Mutating a nanobody against a thioredoxin-like protein

The target is a thioredoxin-like fold domain-containing protein from Coriobacteriia.

Target sequence: MEIEYITRAGCPSCEAYRRAVIEPLSEEYPGRVRVHRAWDGFMERLNNAERITRVPMVVVTDGGREVMRLLEMPTLERLEDILEPA

Starting nanobody, numbered sequentially along the chain: QVQLQESGGGLVQAGSSLRLACAATGSDFRAYRYGWYRQAPGKQRGMVAIIFVKGTTTYADSVKGRFTISRDNAKNTVYLQMNSLKPEDTATYYCHAKRAPRPGNYGRVPQYWGQGTQVTVSS

Structure prediction before any mutation:
Amino acid sequence: MEIEYITRAGCPSCEAYRRAVIEPLSEEYPGRVRVHRAWDGFMERLNNAERITRVPMVVVTDGGREVMRLLEMPTLERLEDILEPA
Amino acid sequence: QVQLQESGGGLVQAGSSLRLACAATGSDFRAYRYGWYRQAPGKQRGMVAIIFVKGTTTYADSVKGRFTISRDNAKNTVYLQMNSLKPEDTATYYCHAKRAPRPGNYGRVPQYWGQGTQVTVSS
């Protein structure tokens, strides 16, 4: 499973979350965490299922396929549990 | 095989400062990230602060700007500087170590907990 963080320019809360959660997570799990600007090519691929109507958002993928969307900005520990299943 | 021993807890007045220390033994100190977690009676254990292998830090919103985590690789010790303490900071504080995941390994990595140190903040 991989973490896809959808963000936009001009969003202080998005940058705060990126620095507090996404950046450390990316350092710990290299190649398993990606950051996307809203309305890029990644979001076009997701539009076959559900359009992203609000940012910031965390999307969990497995093999490139969306598994879940997390609108309540998840804690670092929750994302680690997703990346390290028992 | 990491052993963690917390120290520096105590009873203090609101507005005071404390410095917690976590001495780590039994492994390569630099291969781990460290964190402080706390648990008050009737509540779940929650993250307070984490310091990662490369020195990046993250904090719970409730302590941001008041608490500072640091690590001393020469002394194999992690610190939590707690300023402007409030009664709601009263809890048992636990040190936590987690080995950095190796590239290509999706399994769980070793992690260890200390026994905890009590911090009590009175009005």

The structures and effects described here are model predictions, and none has been tested experimentally.

Problem: The binder's F52, in CDR2, rests against the target's helical residues P24, E28 and L76. What does F52Y do to predicted affinity?

Solution: It lowers it, so the starting design remains the running best. No reliable pose emerges. The added hydroxyl may be poorly accommodated beside the nonpolar P24 and L76.

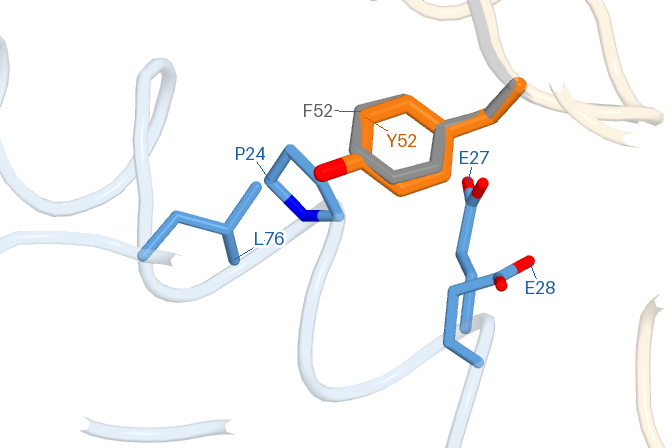
F52Y overlaid on the earlier pose, with the old side chain gray, the new one orange, and target P24, E27, E28 and L76 blue. Only one of the repeated predictions is pictured each time, with dashes for its possible hydrogen bonds; the discussion ignores those that don't recur across predictions.

Problem: In CDR3, G107 grazes target E84, and R108 hydrogen-bonds to that residue's backbone. Would G107S+R108W be expected to bind less well than the running best?

Solution: Yes, weaker binding is predicted, and the pair is dropped. The binder's placement becomes uncertain. Losing a positive charge beside acidic residues may hurt, though this step cannot separate the mutations.

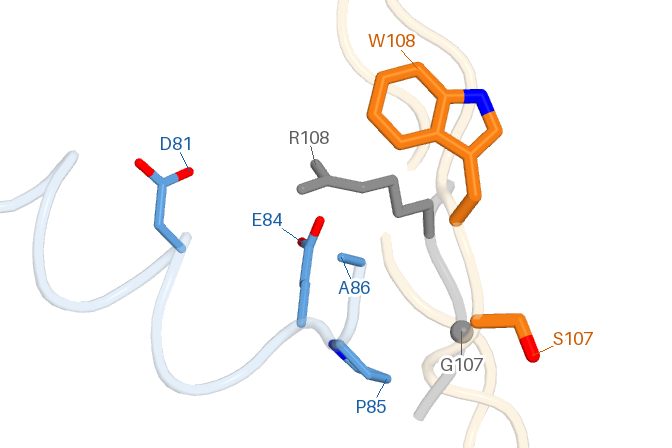
G107S+R108W near target D81, E84, P85 and A86.

Problem: T58, in CDR2, lies against target A20 and hydrogen-bonds to its backbone. Is T58S predicted to improve on the running best?

Solution: No, it is a step backward and is discarded. The model finds no convincing pose. Serine retains the hydroxyl, which suggests that threonine's methyl group helps the fit.

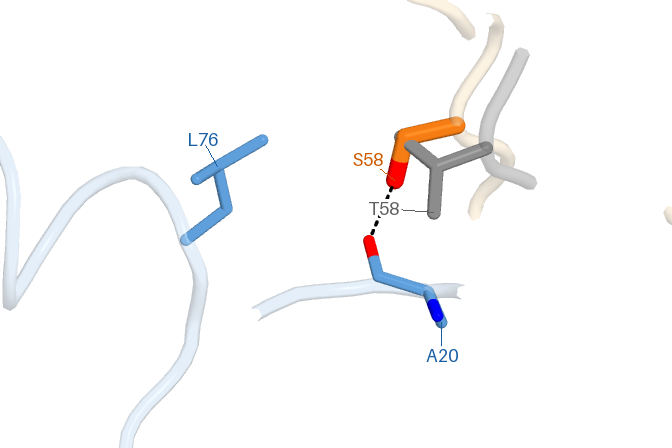
T58S with target A20 and L76.

Problem: In CDR2, I50 only brushes target L76 and E77, while F52 sits against P24, E28 and L76. What does I50L+F52Y do to predicted affinity?

Solution: It lowers it, and neither mutation stays. Again the pose is unreliable. F52Y already fares poorly alone, so this says little about leucine beyond its failure to rescue the tyrosine.

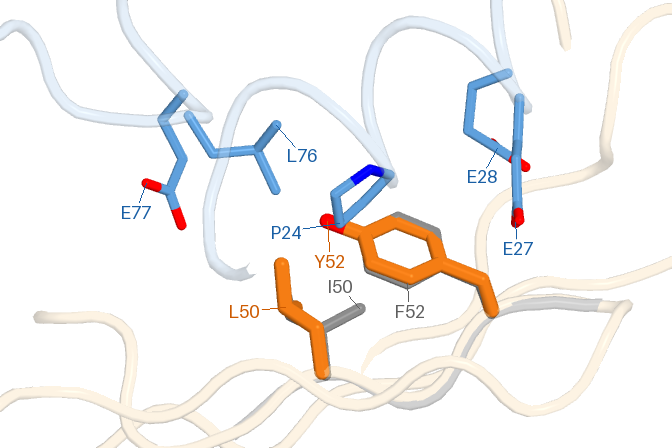
I50L+F52Y overlaid on the earlier pose, with target P24, E27, E28, L76 and E77.

Problem: In CDR3, Y106 leans on target R32, and V109 grazes E84. Would Y106Q+V109R be expected to bind less well than the running best?

Solution: No, better binding is predicted, and this becomes the running best. Q106 merely brushes target P85, but R109 forms salt bridges with E28, E80 and E84, packs against E84 and hydrogen-bonds to Y29. The binder's R33 also gains a salt bridge to E28. A long, positive side chain amid these carboxylates probably helps, although the mutations arrive together.

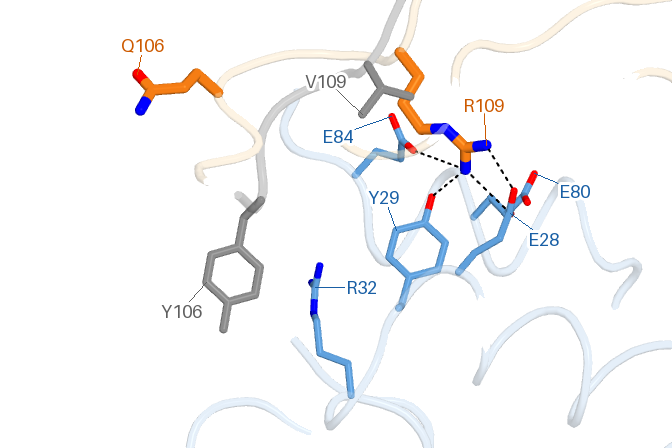
Y106Q+V109R with target E28, Y29, R32, E80 and E84.

Problem: K54, in CDR2, has no lasting target contact, while R109 engages target E28, Y29, E80 and E84. Is K54L+R109G predicted to be an improvement?

Solution: No, it is a step backward and is set aside. L54 just reaches target E27 and G109 just reaches E84, while the binder's T56 settles against P24. The lost salt bridges are the likeliest cost, though K54L also removes a positive charge.

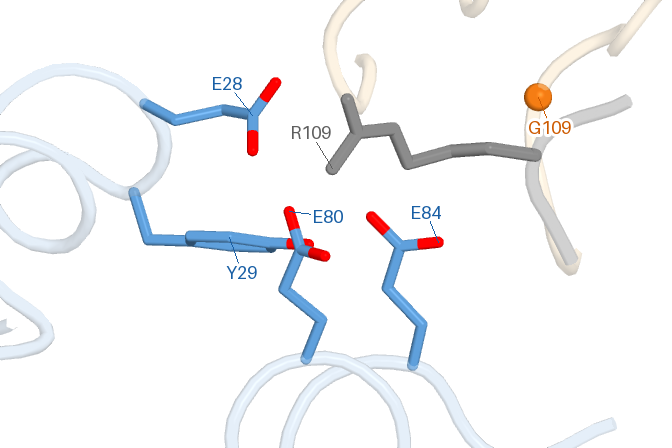
R109G with target E28, Y29, E80 and E84.

Problem: In CDR3, K98 forms a salt bridge with target E80, and R108 with D81. What does K98G+R108K do to predicted affinity?

Solution: It lowers it sharply, leaving the running best unchanged. No dependable pose appears. Glycine cannot pair with E80, and lysine keeps arginine's charge without its broad hydrogen-bonding head; either could be responsible.

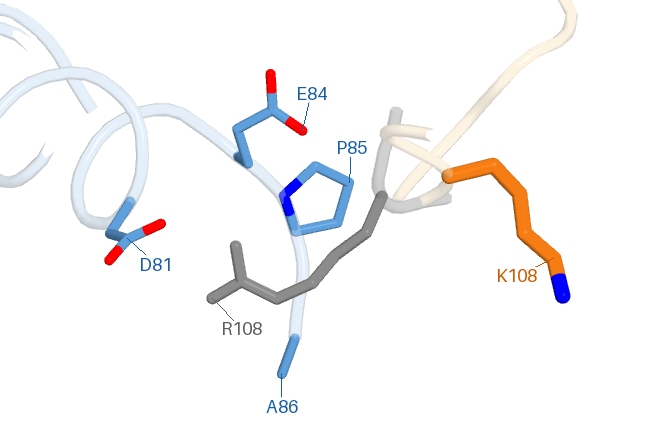
R108K overlaid on the earlier pose, with target D81, E84, P85 and A86.

Problem: G107 now lightly touches P85, in the target's terminal loop. Would G107Q be expected to bind less well than the running best?

Solution: No, better binding is predicted, and G107Q is carried forward. Q107 also only grazes P85, and the binder's R109 loses its salt bridge to E84, so the contacts do not explain the gain. Replacing glycine may steady CDR3.

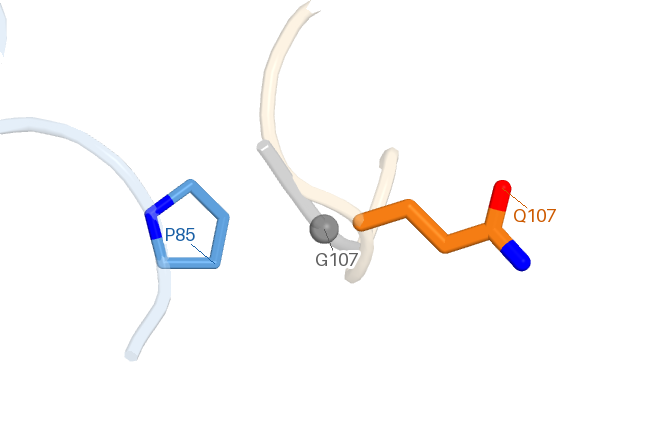
G107Q beside target P85.

Problem: R108 now forms salt bridges with target D81 and E84, lies against E84 and hydrogen-bonds to the P85 backbone. Is R108Y predicted to be an improvement?

Solution: No, it is a large step backward, and arginine stays. Y108 holds no steady contact. Elsewhere in the binder, Y37 stops packing on target E77, T56 meets P24, and R109 trades its backbone hydrogen bond with E84 for a salt bridge. A neutral ring apparently cannot replace arginine between these acids.

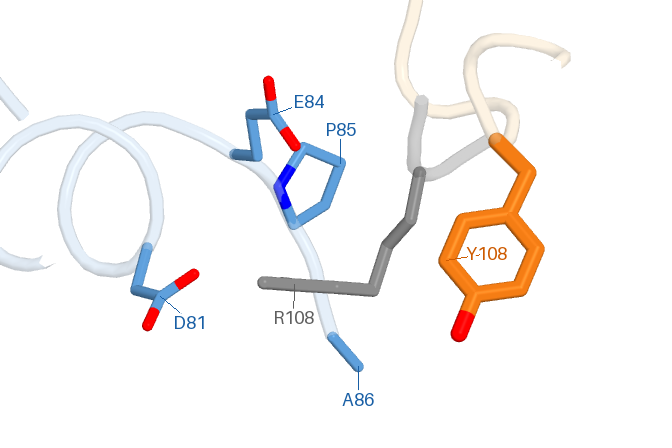
R108Y with target D81, E84, P85 and A86.

Problem: R33, in CDR1, forms salt bridges with target E28 and E80. What does R33Y do to predicted affinity?

Solution: It lowers it greatly, and the mutation is dropped. The model cannot place the binder with confidence. R33 probably anchors it by linking acids on separate helices, which uncharged tyrosine would do poorly.

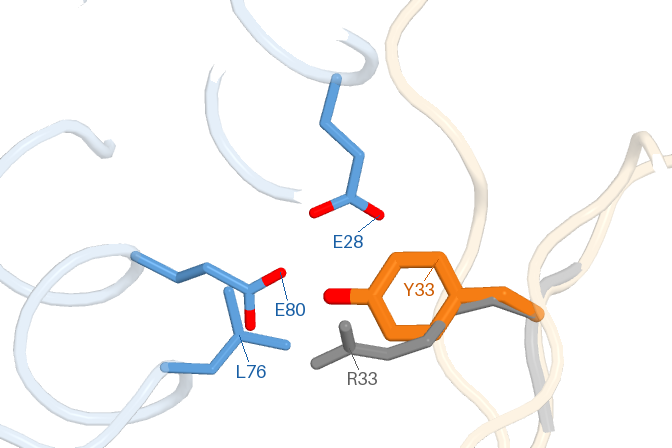
R33Y overlaid on the earlier pose, with target E28, L76 and E80.

Problem: T58 holds target A20 through packing and a hydrogen bond, while R108 engages D81, E84 and P85. Would T58F+R108F be expected to bind less well than the running best?

Solution: Yes, much weaker binding is predicted, and both are discarded. No trustworthy pose results. Phenylalanine offers neither threonine's hydroxyl nor arginine's charge, so both sites plausibly suffer.

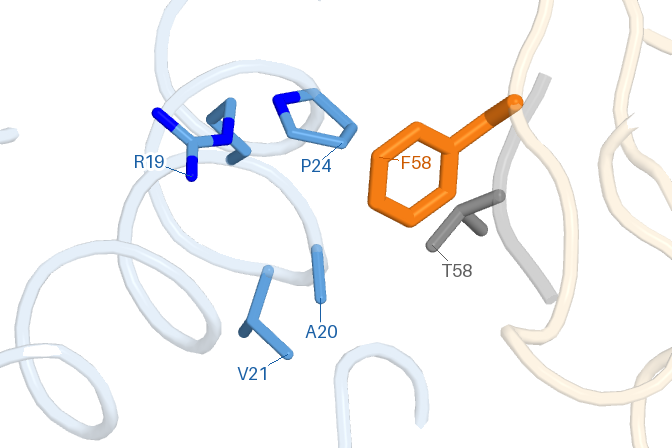
T58F with target R19, A20, V21 and P24.

Problem: F52 still rests against target P24, E28 and L76. With CDR3 now altered, is F52Y predicted to improve on the running best?

Solution: No, it is a large step backward, and phenylalanine stays. The binder adopts a different pose, with Y52 against target E84 and P85. This again suggests that the original site accommodates the hydroxyl poorly.

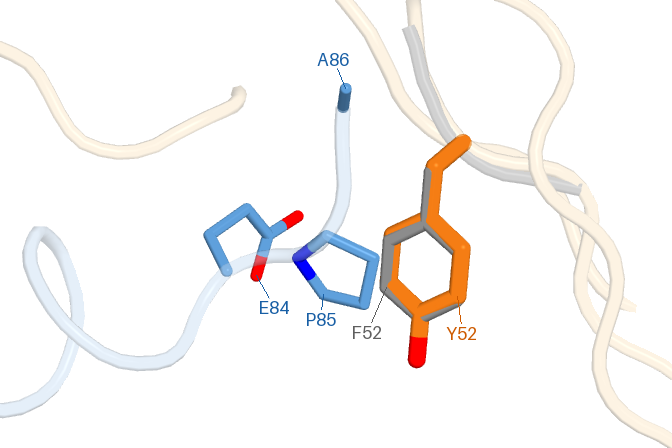
F52Y with target E84, P85 and A86, the old binder overlaid on the new pose.

Problem: N105, in CDR3, makes only glancing contact with target P85. What does N105D do to predicted affinity?

Solution: It raises it, and N105D joins the running best. D105 likewise just skims P85, and the binder's R33 loses its salt bridge to E28. The contacts offer no explanation; an effect on the arginine-rich loop's own shape is possible.

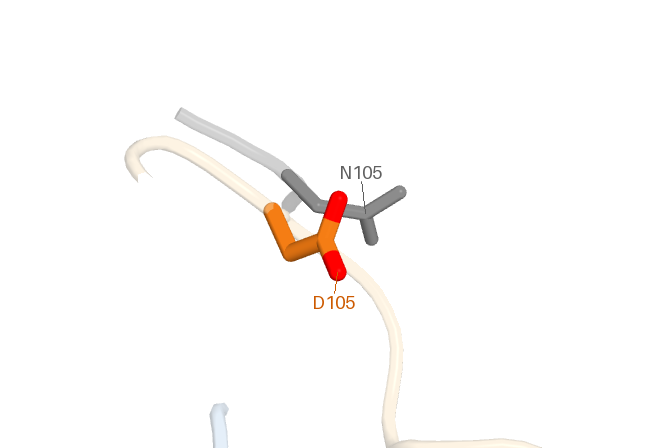
N105D, with no target residue near enough to be drawn.

Problem: P101, in CDR3, nestles against target E28 and Y29. Would P101L be expected to bind less well than the running best?

Solution: Yes, far weaker binding is predicted, so proline remains. L101 packs only on Y29. The binder's T56 loses its hydrogen bond to target E27, although R33 regains E28. Proline's compact, rigid ring may hold CDR3 in a shape that fits.

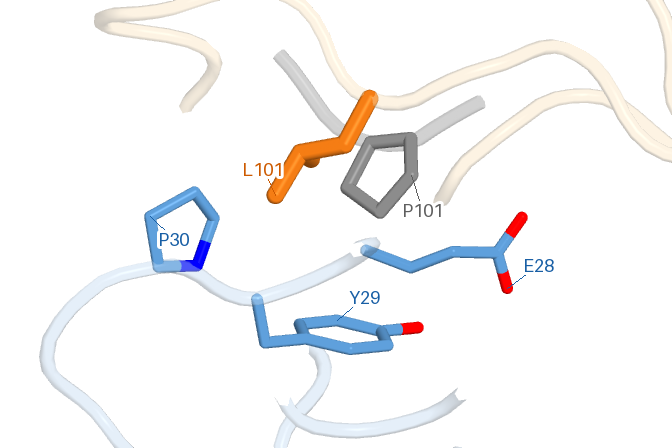
P101L with target E28, Y29 and P30.

Problem: T58 contacts target A20, while R109 forms salt bridges with E28 and E80, hydrogen-bonds to Y29 and holds E84 by packing and a backbone hydrogen bond. Is T58S+R109H predicted to be an improvement?

Solution: No, it is a large step backward and is not kept. S58 retains the hydrogen bond to A20 but loses the packing. H109 engages only E84, while the binder's K98 picks up a hydrogen bond to Y29. Shorter and mostly neutral, histidine seems a poor substitute, and T58S probably adds to the loss.

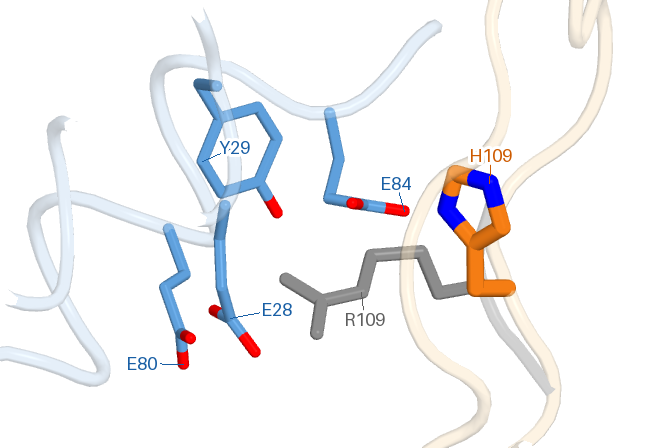
R109H with target E28, Y29, E80 and E84.

Problem: F52 lies against target P24, E28 and L76, and R109 reaches E28, Y29, E80 and E84. Would F52M+R109M raise or lower predicted affinity?

Solution: It lowers it greatly, and both are dropped. M52 packs on P24 and E27, leaving E28 and L76, and M109 keeps only E84. The binder's K54 gains contact with E27 and R33 regains E28, but R108 stops packing on E84. Methionine probably replaces neither the flat ring nor the charge.

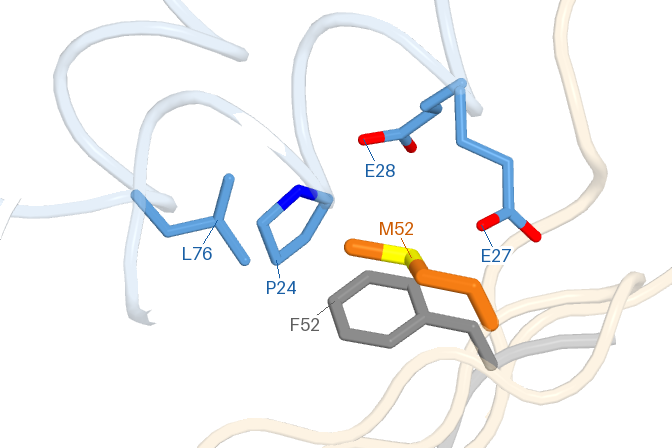
F52M with target P24, E27, E28 and L76.

Problem: F52 covers target P24, E28 and L76, while Q107 grazes P85. Would F52R+Q107E be expected to bind less well than the running best?

Solution: Yes, much weaker binding is predicted, and the running best stands. The pose becomes uncertain. Arginine may be too polar beside P24 and L76 despite the neighboring acids, and E107 could be repelled by the target's acidic tail.

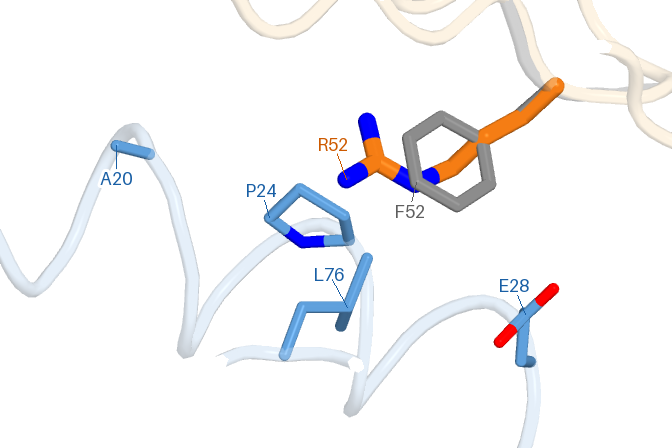
F52R overlaid on the earlier pose, with target A20, P24, E28 and L76.

Problem: R108 pairs with target D81 and E84, packs on E84 and hydrogen-bonds to the D81 and P85 backbones. With N105D present, is R108Y predicted to be an improvement?

Solution: No, it is again a large step backward and is discarded. Y108 finds no lasting contact. The binder's R33 regains target E28 and R109 switches a salt bridge from E80 to E84, while Y37 stops packing on E77 and P101 on Y29. Losing arginine seems to unsettle the wider interface.

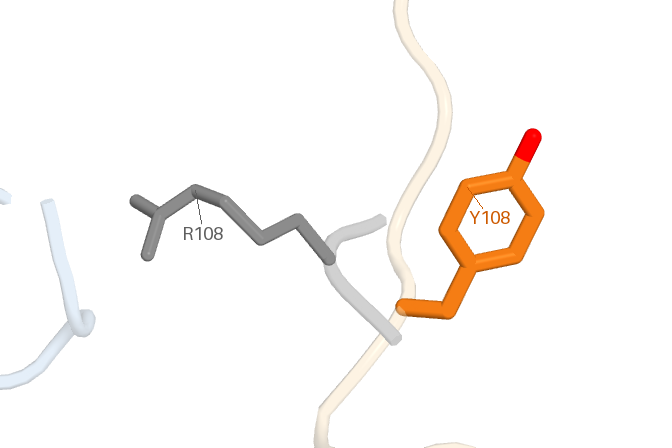
R108Y, the old binder overlaid on the new pose, with no target residue near enough to be drawn.

Problem: R109 still engages target E28, Y29, E80 and E84. What does R109A do to predicted affinity?

Solution: It lowers it, so arginine is retained. A109 keeps only the backbone hydrogen bond with E84. The binder's R33 regains E28, while Y37 stops packing on E77. This single mutation isolates the arginine side chain's value, which probably lies in its charge and reach.

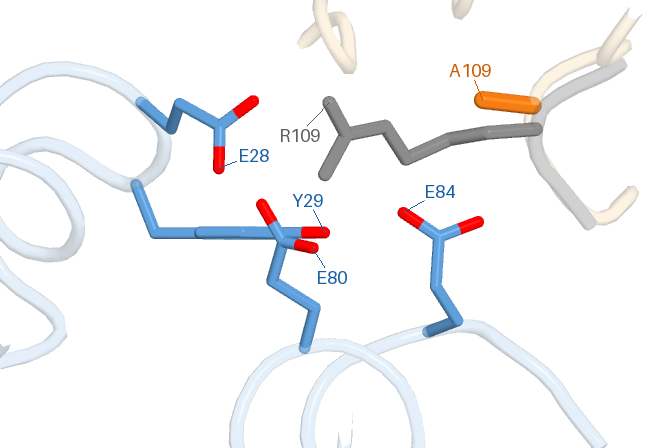
R109A with target E28, Y29, E80 and E84.

The best design overall carries N105D+Y106Q+G107Q+V109R. It is predicted to bind far better than the start, with moderate confidence in the modelled interface.

Final sequence: QVQLQESGGGLVQAGSSLRLACAATGSDFRAYRYGWYRQAPGKQRGMVAIIFVKGTTTYADSVKGRFTISRDNAKNTVYLQMNSLKPEDTATYYCHAKRAPRPGDQQRRPQYWGQGTQVTVSS

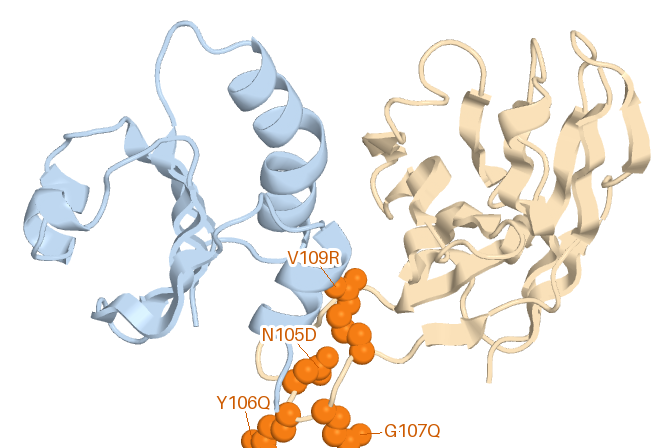
The final complex, with the target pale blue, the binder pale orange and the mutated side chains as orange spheres.

The predictions favor a binder that meets this target's acids with long, positive side chains: R33 and K98 at E80, R108 at D81 and E84, and R109 at E28 and E80. Beside these, they favor phenylalanine at binder position 52 against target P24, E28 and L76, threonine at 58 against A20, and proline at 101 against E28 and Y29. The binder's Y37 and T56 add hydrogen bonds to E77 and E27, though neither is varied. D105 and Q107 are favored for reasons their contacts leave unclear. The predictions argue against neutral replacements for the interface arginines, a hydroxyl on the ring at 52, trimming T58 to serine, and exchanging P101 for leucine.